User: What chemical problem does this site on an Actinomycetes fluoroacetyl-CoA-specific thioesterase-like domain-containing protein pose for a nanobody?

Advisor: It is mostly β-strand, with small and hydrophobic side chains among charged and polar ones. A binder has to cover the former while giving the latter partners to replace water. All structures and outcomes here are computed, with no experimental check.

User: The target sequence is: MQHEVTDADTAVTVGSGDVPVLATPRLIAWLEAATVRAAASFTGSGQTTVGTAVRVRHLRATPVGGRVEVSAEASASVAGGRLTFAVQAVDGSGRLVATGEIDRAVVDRQQFLARTADPAAGR

The starting nanobody is: QVQLQESGGGLVQPGGSLRLSCAASGTISNILTLGWYRQAPGKERELVASIFRRGTANYAESVEGRFTISRDNVKNTLYLQMNSLKPEDTAMYYCRDIESESWGQGTQVTVSS

Here is the predicted structure of the unmutated complex.
Amino acid sequence: MQHEVTDADTAVTVGSGDVPVLATPRLIAWLEAATVRAAASFTGSGQTTVGTAVRVRHLRATPVGGRVEVSAEASASVAGGRLTFAVQAVDGSGRLVATGEIDRAVVDRQQFLARTADPAAGR
Amino acid sequence: QVQLQESGGGLVQPGGSLRLSCAASGTISNILTLGWYRQAPGKERELVASIFRRGTANYAESVEGRFTISRDNVKNTLYLQMNSLKPEDTAMYYCRDIESESWGQGTQVTVSS
């Protein structure tokens, strides 16, 4: 998955810092999106995945107009529907921008949304 | 800490093929990502290809379709199959855990008529 860094993606704009380079939380969102694609083969009808942990190092700054390619691979699944993905990002010159892992959980979509949608109303 | 040793370089004509090997001193099955890098004289090192633990590979645009990275977690070896070689592929080639800070000696690939 390839992304071009825009002004909207910078740390100063996202609010995660005061420099006009790719924000770490935005890069993590792109890496998570790659894990959503990689998780598709682990879900059945009515299931989805949700992110549960992020262990990523952001190693190189990318300026506005720079390109970043993100990728993910499912490394293992464990009992209870927990998945771990290896993730990486490289820039347009092929230099390593980020590396690490992201965890996701397989959940029933309706059950998950029902638990989160009722903060005040009992049932 | 796993040590990695490059081999298989040589002189080859344009359009030829070469297979690089990277032998590990220990187990690589728990290393998330292994990579091949190259450095031509006067240029910065660049990531040529990388491979995740379970075999998902990524390639620089300049080599995609011509190079194939693979890893054998049983034999603890990383490979780079290089086909349709061009003079621009002339460089010292290095293998590494992508998170490592150290470099091996490398293996020279020279593409020349």

Numbering is sequential along each chain, not an antibody scheme. Each candidate mutates the incumbent, the best nanobody so far, and replaces it only by ranking higher.

Take R54->L with T56->Q in CDR2. Both original residues hydrogen-bond to target E73, and R54 also contacts target S75. What happens?

Advisor: The candidate ranks far lower, with no reliable pose. The pair may disturb the loop around target E73, though neither mutation can be singled out.

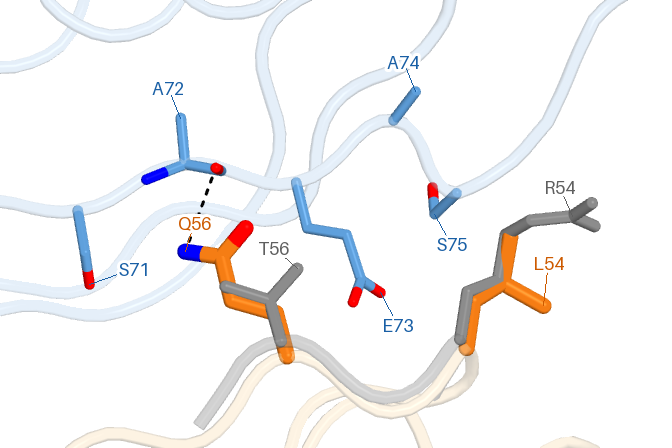
R54->L and T56->Q near target S71 to S75, with old side chains gray, new ones orange and target residues blue. Only one of the repeated predictions is pictured each time, with dashes for its possible hydrogen bonds; the text counts only contacts that most of the models share.

User: What about S50->T with R53->L? S50 hydrogen-bonds to target Q88, and R53's backbone to target E73.

Advisor: These are expected to hurt badly. The placement becomes uncertain, leaving no contacts to explain why.

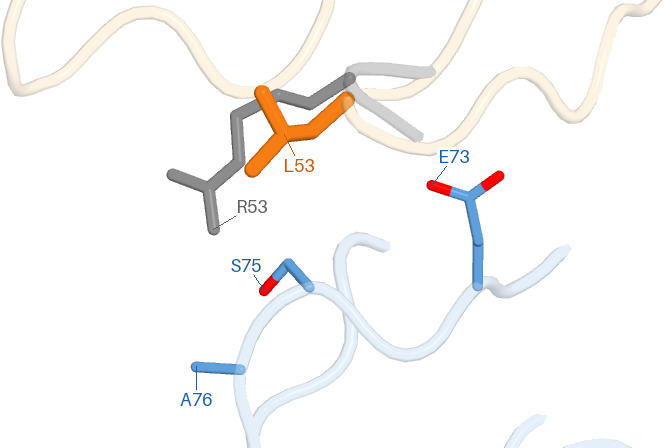
R53->L beside target E73, S75 and A76.

User: And L32->Y with R53->M? L32, in CDR1, rests against target A86 and E101, while R53 bonds to target E73.

Advisor: This comes out behind in the prediction. Y32 finds no stable partner, M53 only grazes target E73, and packing on target V87, L96 and T99 disappears, suggesting a looser fit overall.

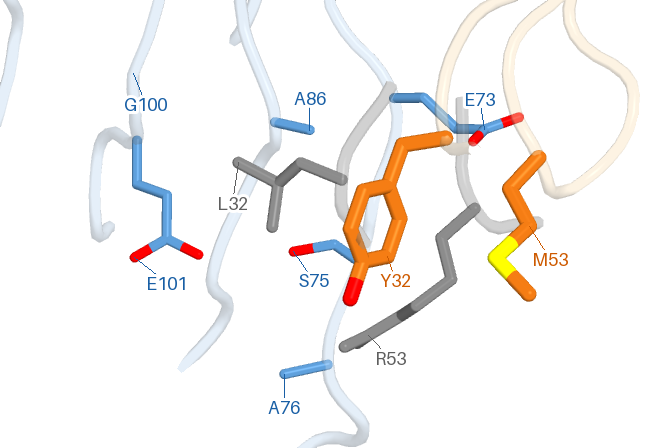
L32->Y and R53->M with target E73, A86 and E101.

User: F52 covers target S71 to E73 and A86 to Q88. E99, in CDR3, forms a salt bridge with target R57. How do F52->R and E99->H fare?

Advisor: Binding is predicted to be much worse, and no convincing pose emerges. Burying a charge and removing a salt bridge could each be costly.

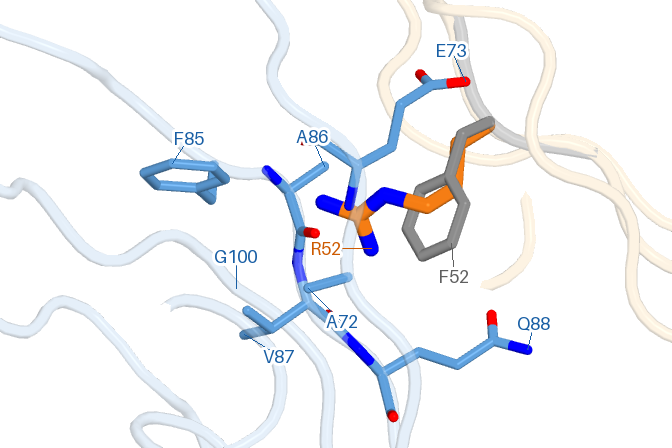
F52->R laid onto the earlier pose, near target E73, A86 and Q88.

User: R53 and G55 both bond to target E73 through their backbones. What of R53->N with G55->I?

Advisor: It falls far behind in the prediction, without a dependable pose. Branched isoleucine may resist a turn that glycine allows, though position 53 also changes.

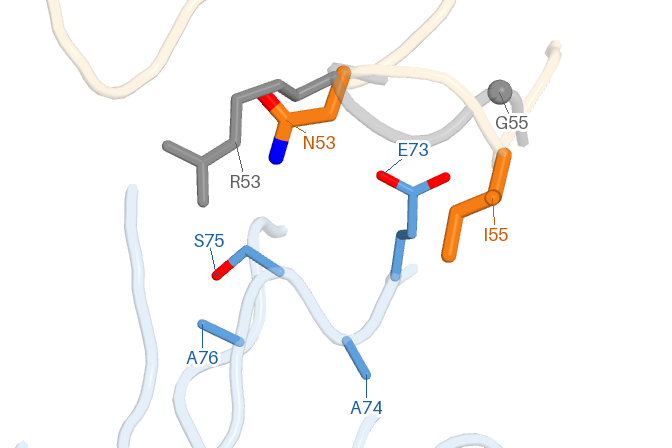
R53->N and G55->I laid onto the earlier pose, beside target E73 to A76.

User: How about F52->M alone, replacing the ring across those two target strands?

Advisor: It ranks higher and becomes the incumbent. M52 keeps target S71 to E73 and A86 but leaves V87 and Q88. Binder L32 and T33 now reach target Q88 as S50 lets go, and binder Y37 bonds to target G94's backbone. A flexible side chain may let its neighbours resettle.

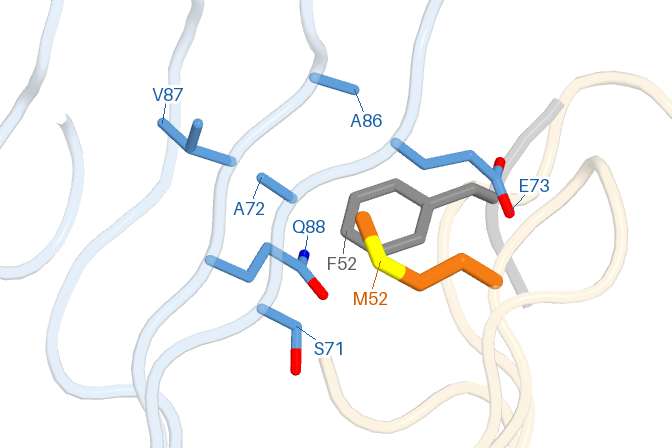
F52->M against target S71 to E73 and A86 to Q88.

User: What do R53->F and T56->R do, given that both old residues bond to target E73?

Advisor: They are expected to hurt severely, and the pose is unresolved. Arginine might seem suited to glutamate, but it removes threonine's short-reach hydroxyl, one possible cause.

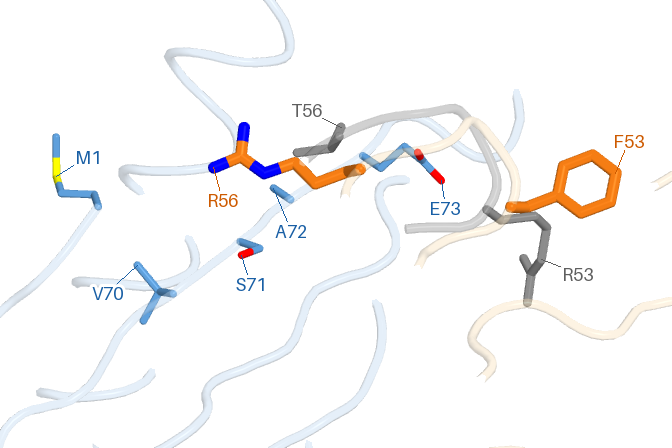
R53->F and T56->R near target S71, A72 and E73.

User: And R53->Y with R54->N? Both arginines bond to target E73, and R54 now also bonds to target A74's backbone.

Advisor: This ranks far lower, with no trustworthy placement. Losing two positive charges near a glutamate may contribute.

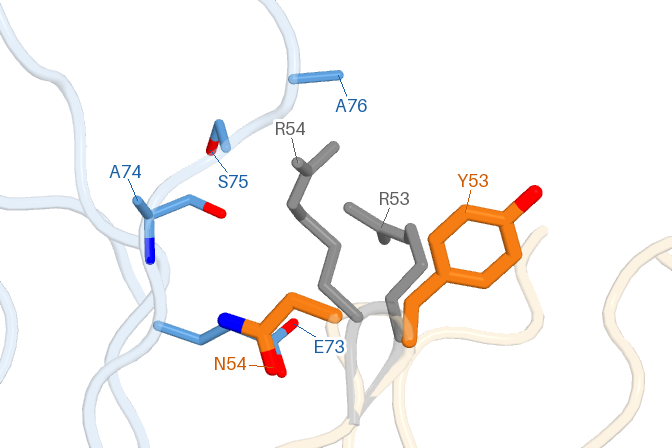
R53->Y and R54->N laid onto the earlier pose, beside target E73 to A76.

User: Consider L32->R with M52->F. L32 touches target A86 and Q88, while M52 touches target S71 to E73 and A86.

Advisor: The pair comes out ahead in the prediction and is carried forward. R32 lies against target A86 and G100 and forms a salt bridge with target E101. F52 recovers target V87 and Q88, and S50 regains its bond. Binder E44 also pairs with target R95. Since the starting design already has F52, arginine is the likely source of progress.

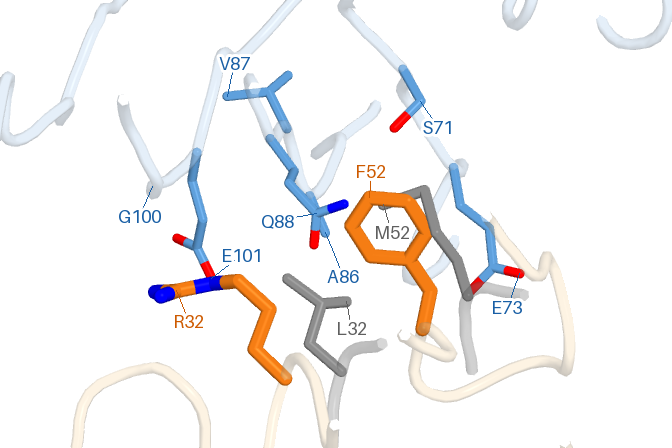
L32->R and M52->F with target A86, Q88 and E101.

User: What about T33->S with I98->L? T33 just brushes target Q88, and I98 rests on target L96.

Advisor: Predicted binding improves, making this the incumbent. S33 hydrogen-bonds to target Q88, and L98 keeps target L96. R32 trades its salt bridge for bonds to target T99 and G100's backbone. Removing the β-branches may ease the fit, but the credit cannot be divided.

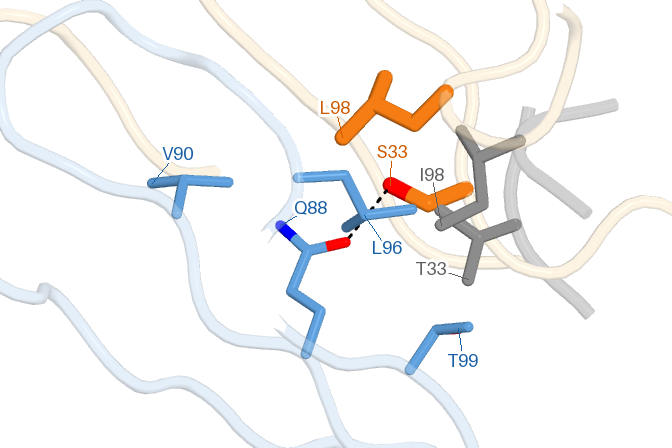
T33->S and I98->L near target Q88 and L96.

User: With F52 again spanning both target strands, what does F52->M do now?

Advisor: Here it ranks lower. M52 loses target A72, and binder R32, S50 and G55 each lose a hydrogen bond, although N58 gains one. Methionine's value apparently depends on its neighbours.

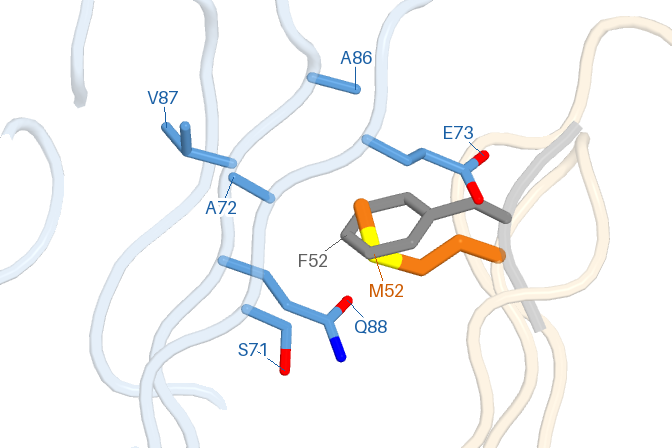
F52->M among target S71 to E73 and A86 to Q88.

User: And S33->N, where serine bonds to target Q88?

Advisor: It is expected to hurt. N33 keeps the bond and adds packing on target Q88, so the contacts don't explain the decline.

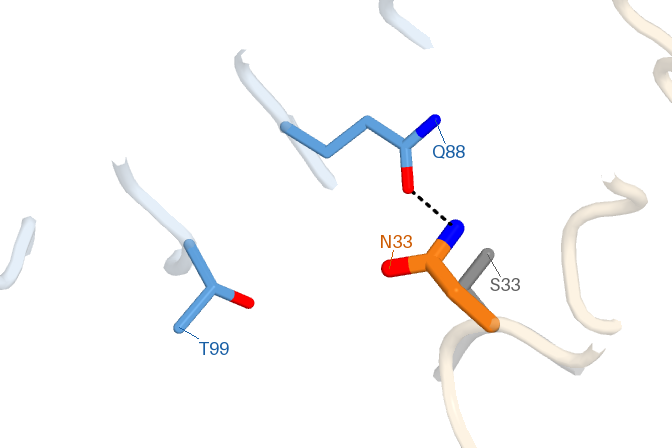
S33->N beside target Q88 and T99.

User: How about S33->G with T56->R, whose original hydroxyls bond to target Q88 and E73, respectively?

Advisor: The prediction puts it far behind. G33 has no lasting contact. R56 reaches target A72's backbone but loses the side-chain bond to E73, and binder E99's salt bridge breaks. These lost polar links probably outweigh the new one.

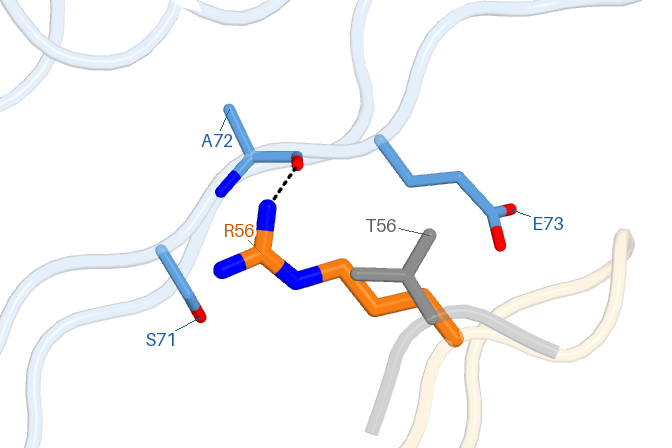
T56->R beside target S71, A72 and E73.

User: R32 bonds to target T99 and G100, and binder E99 to target R57 and T99. What happens with R32->S and E99->Q?

Advisor: The candidate is predicted to bind worse. S32 makes no consistent contact, and Q99 merely rests on target L96. Serine is probably too short, and neutral glutamine cannot form the salt bridge.

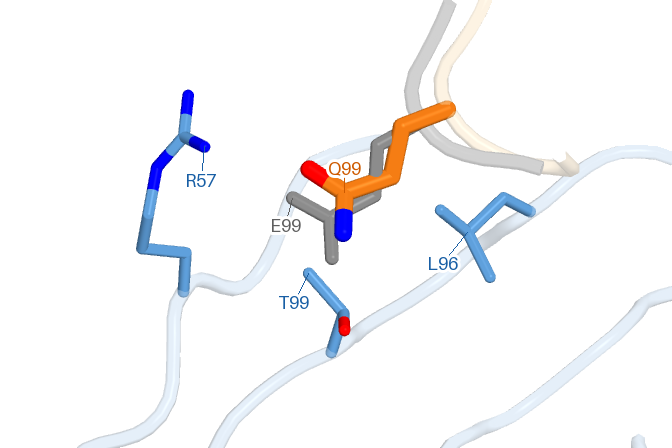
E99->Q near target R57, L96 and T99.

User: What of F52->Y with T56->K, changing the ring across the strands and the threonine on target E73?

Advisor: It ranks far lower, and no pose is dependable. The ring's added hydroxyl may be hard to bury, or threonine's may be missed.

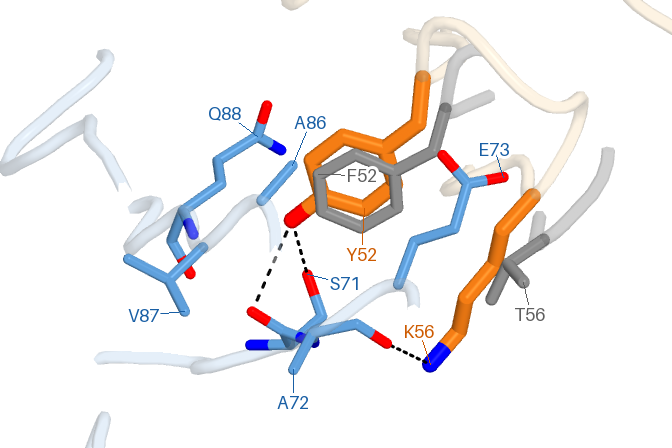
F52->Y and T56->K near target E73, A86 and Q88.

User: And F52->W alone, over the same six target residues?

Advisor: It is expected to hurt greatly. W52 touches all six, but binder S50 loses target Q88, L47 loses target G94, and E99 exchanges its salt bridge for a bond to target Q88. The larger ring probably displaces the surrounding interface.

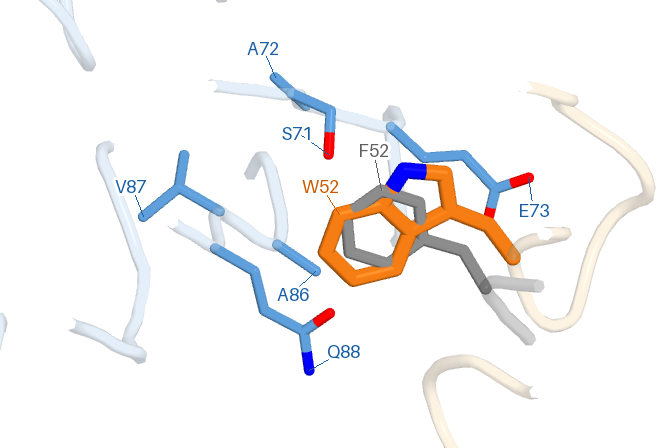
F52->W against target S71 to E73 and A86 to Q88.

User: How does R53->K with L98->W fare? R53 bonds to target E73, and L98 touches target L96.

Advisor: It comes out far behind in the prediction, with an uncertain pose. Lysine preserves the charge, so tryptophan's bulk or the loss of arginine's shape may be responsible.

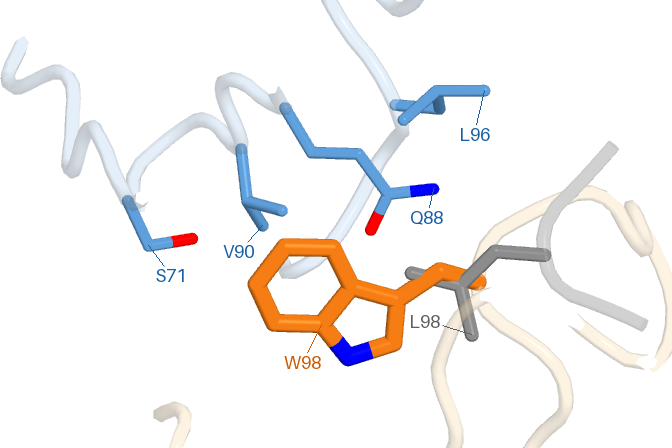
L98->W near target Q88, V90 and L96.

User: And R32->I with F52->I? R32 contacts target A86, T99 and G100, and F52 bridges the two strands.

Advisor: Predicted binding is far worse. I32 touches only target G100, and I52 loses target A86 and V87. Isoleucine cannot supply arginine's side-chain hydrogen bonds and probably covers too little at 52.

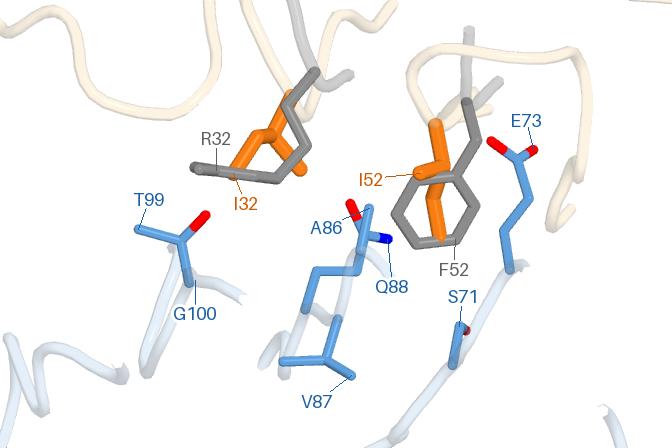
R32->I and F52->I near target A86, V87 and G100.

User: Which design is best overall?

Advisor: The one carrying L32->R, T33->S and I98->L ranks far above the start, with a confidently predicted interface.

Its sequence is: QVQLQESGGGLVQPGGSLRLSCAASGTISNIRSLGWYRQAPGKERELVASIFRRGTANYAESVEGRFTISRDNVKNTLYLQMNSLKPEDTAMYYCRDLESESWGQGTQVTVSS

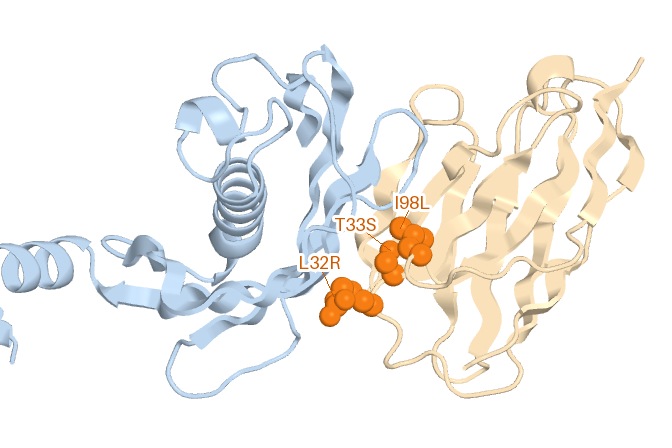
The final complex, target pale blue and binder pale orange, with side chains that differ from the start as orange spheres.

User: What does this target want from a binder?

Advisor: The predictions favor phenylalanine at binder position 52, spanning the target's two strands, with methionine ahead only in the starting context. They favor keeping binder R53, R54, G55 and T56 around target E73. Every candidate altering that loop ranks lower, though always with two mutations at once.

Around this core, they favor arginine at binder 32 reaching target T99 and G100, serines at binder 33 and 50 for target Q88, and binder E99 opposite target R57. Leucines at binder 47 and 98 supply hydrophobic cover for target V90 and L96, respectively. They disfavor tryptophan at 52, asparagine at 33, and combinations that strip away the hydrogen bonds and salt bridge surrounding the central ring.